Interviewer: The target is the MADF domain-containing protein from Acanthoscelides obtectus, possibly one domain of it.
Target sequence: MSTENLIELVEMHPSIWNKSCEQYKDRYEKEKAWIEIARRIFQDWDTLGKKERNKKLDALKKKWKNINDSLRKYLDTRSGDAAKKRNMYTLRP
Starting binder sequence: MSDEEEAEEVLVLLARSPKAEMFLLAFFAREEAAAKDPKDRRRWRERREGLKRLVSYYKEEIAKQQ

A model of the two together, with the target as the first chain:
């Protein structure tokens, strides 16, 4: 599962990230978006049973959450941790 | 994979994908605009500005290797 591919597909489905979008408040529309993303990422999607489809949906949702949480934590640490910032910037050729 | 490693992989990816970078910057800008608490708004602004700087750093590093 490519991180770049996931980010591009999420961008195409505002219901899962755009708070101004009407569909953002609709649990059904969000789930439809995740299913569409899963169908494009997993070529064997249509042959999977319900249990395996749910596992893959959960994995995609978790990956997106982790990308956001990790990135925000990294950015927050960089702005508040001058010692780590200096080491990271000065040690990178 | 640690949180730091995952974030760095994403930053490298954004440095190579202008569309993905534009999306995440716009996403952070929307979070800033939606934030009601001034401290949260400033935090989102700082995150967006930091993202721009770090992606620019990785763009330069990639260019040096090519």
Everything said here about structure and effect is what a structure prediction model leads one to expect, and real binding may turn out differently. The first step takes the starting design as the template and makes the swap L13H. What does L13 do before the change?

Designer: L13 sits on the binder's first helix, against the target's T3 and E4. With H13, predicted affinity decreases. The histidine keeps E4 but loses T3. Nearby, the binder's E6 picks up the target's I67 and V10 picks up L71, while the binder's E9 ends up close to the target's E4, negative beside negative. A likely reason is that a polar ring replaces a greasy side chain here. The template stays as it is.

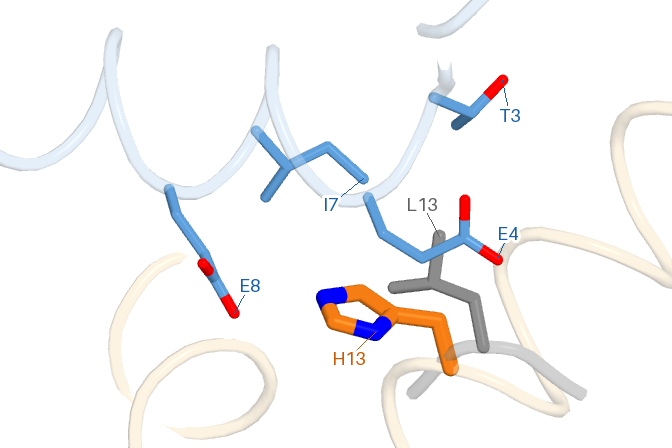
L13H, with the old side chain in gray, the new one in orange and the target's T3, E4, I7 and E8 in blue. Only one of the repeated predictions is pictured each time, with dashes for its possible hydrogen bonds; the text goes by what most predictions agree on, which may be fewer bonds.

Interviewer: The next step moves to the second helix, with K19E. What is K19 touching?

Designer: Nothing on the target in a steady way. Even so, the swap is strongly disfavored by the calculation, and the template is kept. E19 comes only marginally near the target's E11. Both are negative, so repulsion probably contributes.

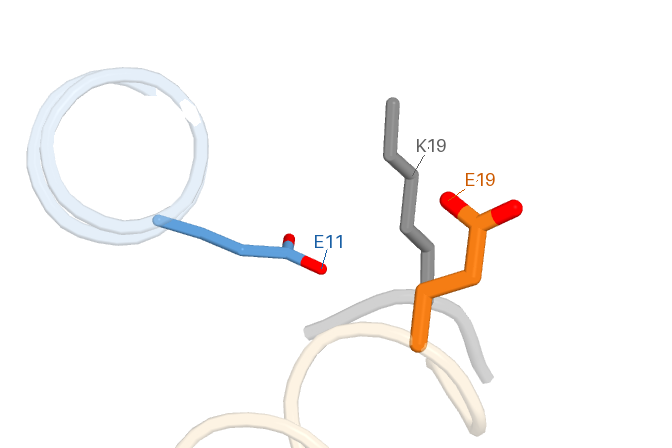
K19E, shown beside the target's E11.

Interviewer: Then V10T, back on the first helix. What is at stake there?

Designer: V10 rests against the target's I67. The swap is predicted to be harmless, with no real change in rank, so the template doesn't change. T10 has only slight contact with I67 and L71, and the binder's E6 loses its hydrogen bond to the target's S70. On contacts alone one might expect a cost, so they don't explain the result. Threonine is close to valine in size, which may help.

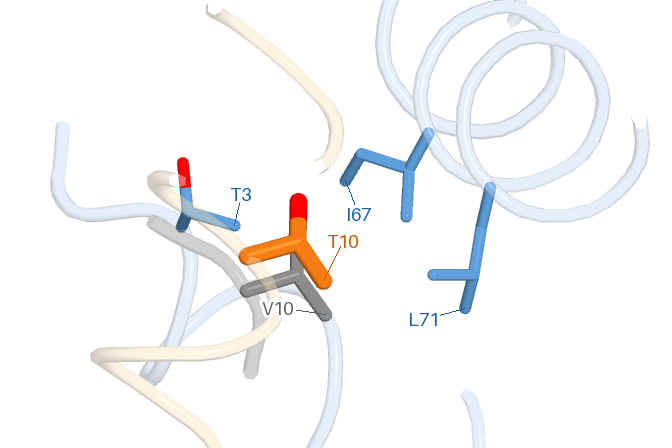
V10T, shown with the target's T3, I67 and L71.

Interviewer: Position 19 comes up again, this time as K19R. The charge stays positive, so does anything change?

Designer: K19 still has no steady partner on the target. With R19, predicted affinity increases, and this design becomes the new template. The arginine lies against the target's E11 and forms a salt bridge with it. Opposite charges meeting is the probable reason, and it agrees with the poor showing of a negative residue at the same spot.

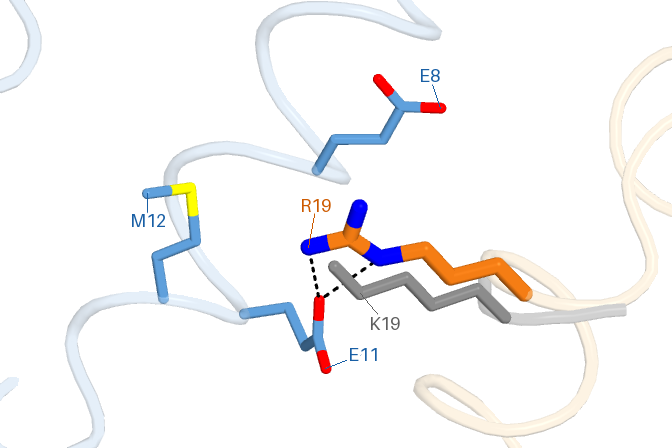
K19R, shown with the target's E8, E11 and M12.

Interviewer: So R19 is carried forward. The next swap is L11K, on the first helix. What does L11 contribute?

Designer: It sits against the target's L71 and Y74. The swap is expected to hurt badly, and the template stands. K11 keeps Y74 but loses L71. Several neighbors shift too: the binder's E4 and E8 lose their contacts with Y74, E8 keeping only its packing there, and E6 loses its hydrogen bond to S70. New polar contacts appear, among them a salt bridge from the binder's R16 to the target's E4, yet they don't make up for the loss. A charged group probably suits the spot beside L71 poorly.

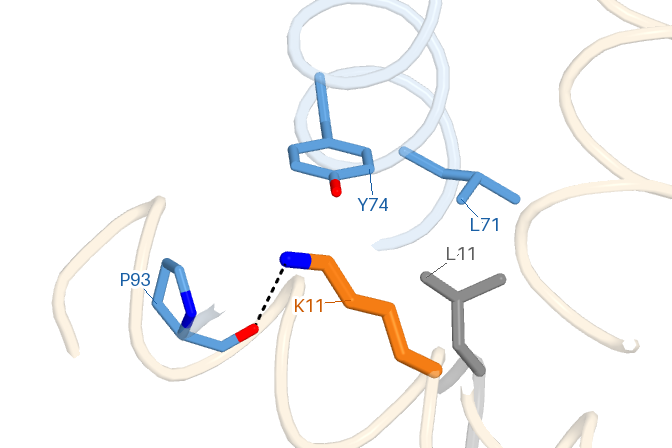
L11K, shown with the target's L71, Y74 and P93.

Interviewer: E4V comes next, near the start of the same helix. What does E4 hold on to?

Designer: In the current template it lies against the target's Y74 and makes a salt bridge with R78. The swap ranks about level with the template, which is kept. V4 still meets Y74 but has no salt bridge. The contact with Y74 may be enough here, with the charge pair adding little.

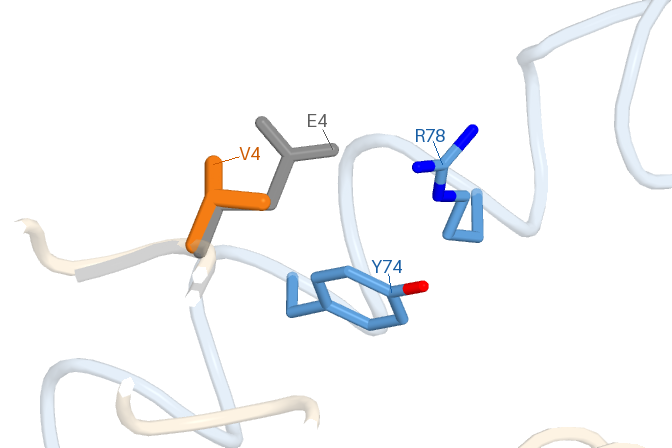
E4V, shown with the target's Y74 and R78.

Interviewer: Now the third helix, with L51S. Where does L51 sit?

Designer: Against two leucines of the target, L71 and L75. The swap ranks far lower, so it isn't carried forward. S51 reaches only L75. The binder's L24 now touches L71, but F23 loses the target's V10 and A34 loses K19. Serine is smaller and more polar than leucine, so it probably covers this greasy patch less well.

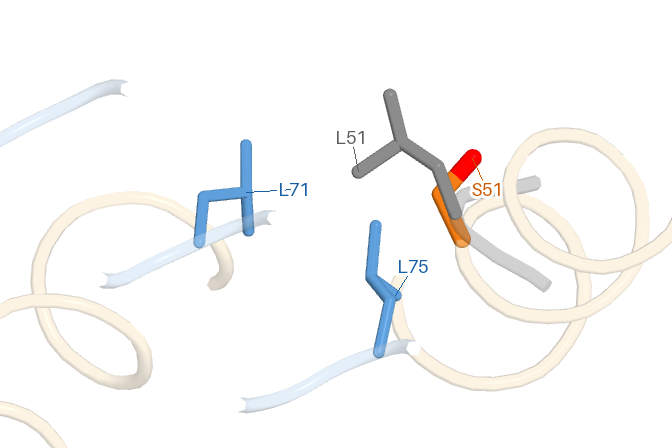
L51S, shown with the target's L71 and L75.

Interviewer: The swap after that is L24D, on the second helix. Is L24 a major contact?

Designer: Not by the look of it, since it only grazes the target's W64 and L71. Yet the swap is predicted to be very harmful, and the template remains. The model doesn't settle on a trustworthy arrangement for the variant, so there are no new contacts to read. A negative charge close to tryptophan and leucine is a plausible culprit.

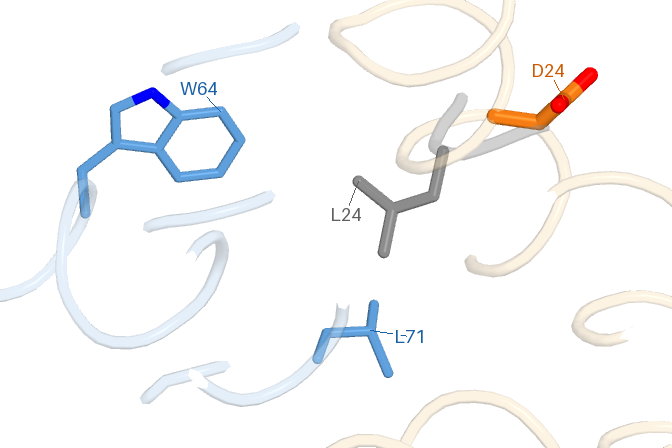
L24D, laid onto the earlier design's pose, with the target's W64 and L71.

Interviewer: R43M is next, on the third helix. What is R43 near?

Designer: The target's D76, with only light contact. Predicted affinity decreases, and the template is unchanged. M43 is still just within reach of D76. Elsewhere, the binder's F23 loses W64, R30 loses N18 and A34 loses K19. Methionine has no positive charge to offer the negative D76, which may be part of the cost.

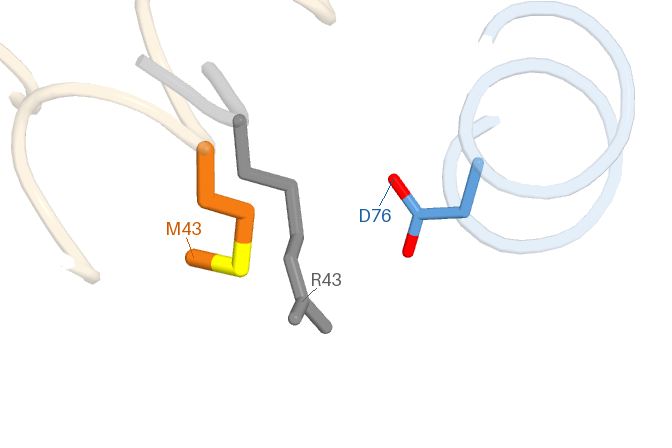
R43M, shown with the target's D76.

Interviewer: A similar swap follows one turn along the helix, R47M. How does R47 compare?

Designer: It is much more engaged. It lies against the target's R72 and L75 and forms a salt bridge with D76, despite having a like charge close by in R72. The swap is heavily disfavored by the calculation, and the template holds. M47 keeps R72 and L75 but has no salt bridge. The binder's D3, L24 and L54 gain contacts with K73, W64 and L75, while F28 loses L75. Losing the charge pair with D76 is the likeliest reason.

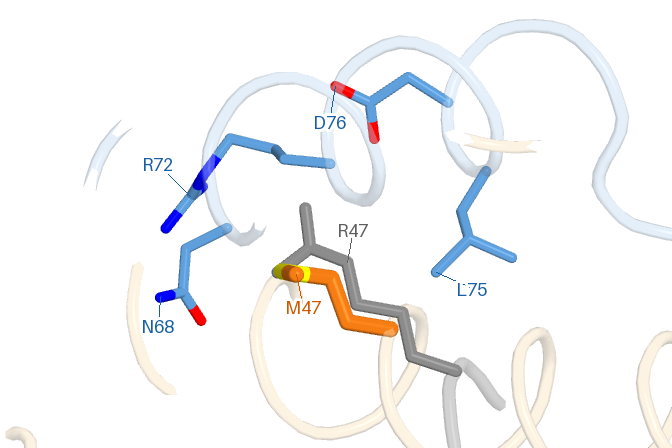
R47M, shown with the target's N68, R72, L75 and D76.

Interviewer: Next is F23Y, which adds a single hydroxyl group on the second helix. What surrounds F23?

Designer: Five target residues: I7, V10, E11, W17 and W64. The swap ranks far below the template, which stays. No dependable arrangement comes out for the variant, so its contacts can't be compared. Most of those neighbors are greasy, and the added polar group may fit poorly among them.

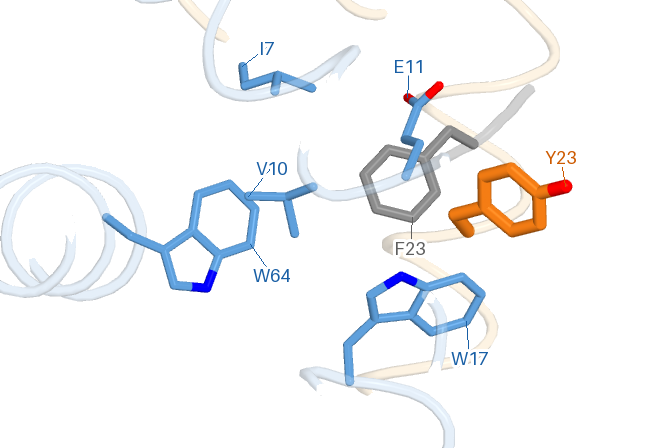
F23Y, shown with the target's I7, V10, E11, W17 and W64.

Interviewer: Another aromatic exchange follows, W44Y, on the third helix. What does W44 do?

Designer: It covers the target's R72. The swap is predicted to be harmful, and the template is kept. Y44 has no steady contact with the target. The binder's F28 and E31 turn to R72 instead, E31 giving up its salt bridge with K19 to form one there, and R30 loses N18. Tyrosine is smaller than tryptophan, which may be why it doesn't cover R72.

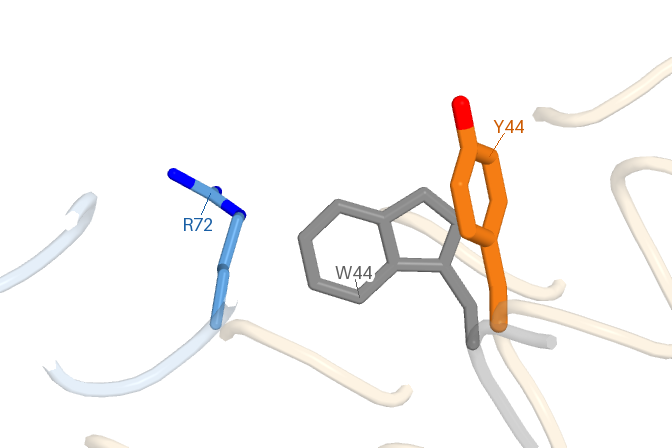
W44Y, shown with the target's R72.

Interviewer: What about Y58E, further along that helix?

Designer: Y58 has only a faint contact with the target's Y74. The swap still ranks lower, and the template doesn't move. E58 has no steady contact at all. Losing an aromatic side chain near another aromatic is a possible reason, though so slight a contact explains little by itself.

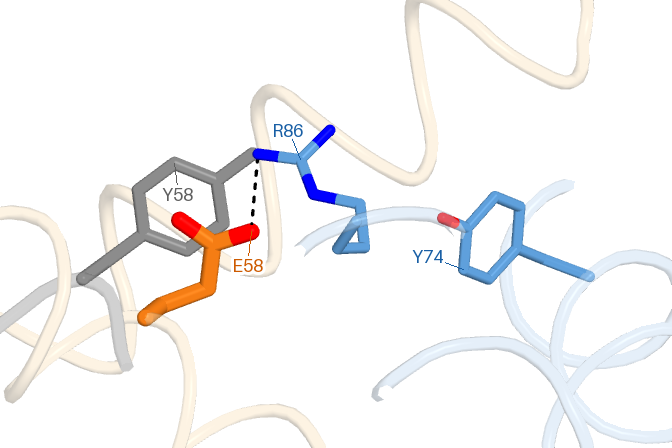
Y58E, shown with the target's Y74 and R86.

Interviewer: The next step reverses a charge, with E31K on the second helix. What is E31 paired with?

Designer: The target's K19, through a salt bridge and close packing. The swap is expected to hurt a great deal, so E31 stays in the template. K31 sits near K19 with the same positive charge. The binder's R30 also loses N18, and A34 loses K19. Trading attraction for repulsion is the natural inference.

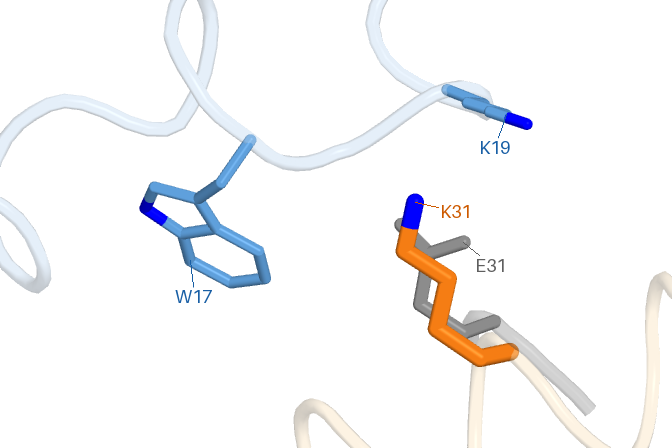
E31K, shown with the target's W17 and K19.

Interviewer: Then A20L, right beside R19. What does the small A20 reach?

Designer: It barely meets the target's I7. The swap is predicted to be helpful, and L20 joins R19 in the new template. The leucine lies against I7 and E8, while the binder's E6 loses its contact with N66. The larger greasy side chain probably gives I7 a better partner.

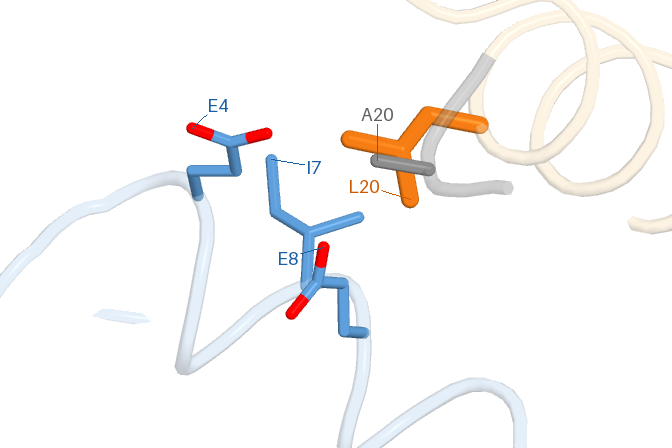
A20L, shown with the target's E4, I7 and E8.

Interviewer: Position 13 returns with L13I. What does L13 touch now?

Designer: The target's T3 and E4, as at the start. The swap makes no real difference to the ranking, and the template keeps its leucine. I13 touches the same two residues. Isoleucine matches leucine in size and greasiness, which fits the result.

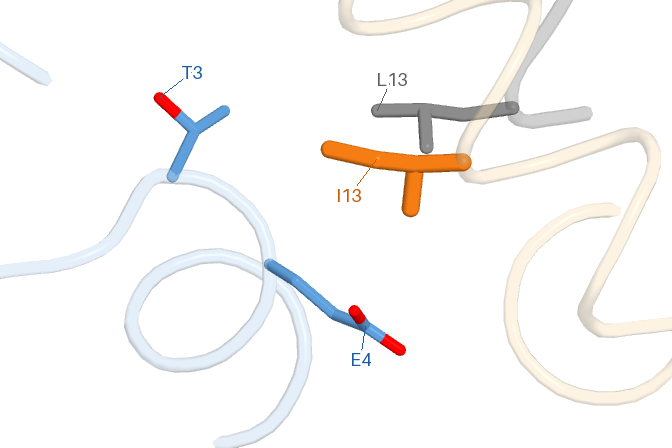
L13I, shown with the target's T3 and E4.

Interviewer: Which design stands as the best overall?

Designer: The one carrying K19R + A20L. It ranks far above the start, and its interface is predicted with confidence. Each swap was favored when added on its own.
Final binder sequence: MSDEEEAEEVLVLLARSPRLEMFLLAFFAREEAAAKDPKDRRRWRERREGLKRLVSYYKEEIAKQQ

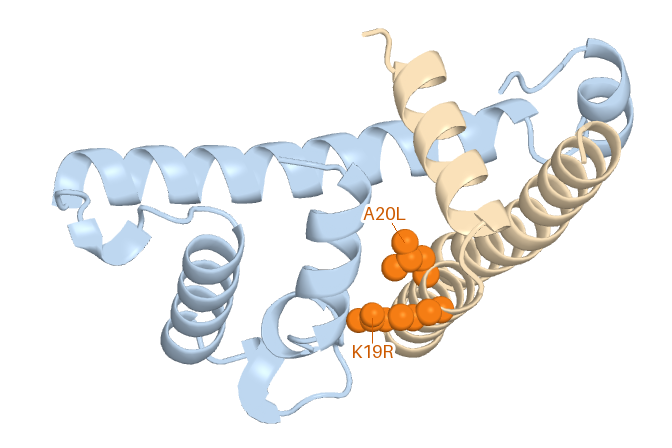
The whole final complex, with the target in pale blue, the binder in pale orange and the side chains of K19R + A20L as orange spheres.

Interviewer: What does this target want from a binder?

Designer: The predictions favor greasy side chains at the center and well-matched charges around them. F23 faces I7, V10, W17 and W64 on the target, and even a tyrosine is disfavored there. L11 and L51 cover L71 with its neighbors Y74 and L75, where lysine and serine respectively rank far lower. L24 should stay free of negative charge, and position 20 gains from a leucine that reaches I7.

Interviewer: And the charges?

Designer: They need to oppose the target's. Position 19 favors arginine facing E11, and glutamate there is harmful. E31 suits K19, and R47 suits D76. R43 also seems worth keeping near D76, though its contact is light. W44 is favored over tyrosine for covering R72, and Y58 over glutamate, with a less clear reason.

Interviewer: Where is there freedom?

Designer: Position 13 accepts leucine or isoleucine but not histidine. V10T and E4V are roughly neutral, so those positions look tolerant, at least of those swaps. The things to avoid are polar or charged groups against the greasy patch, and like charges facing E11 or K19. Most positions were tried with only one replacement, so these are leanings in the predictions, not settled rules.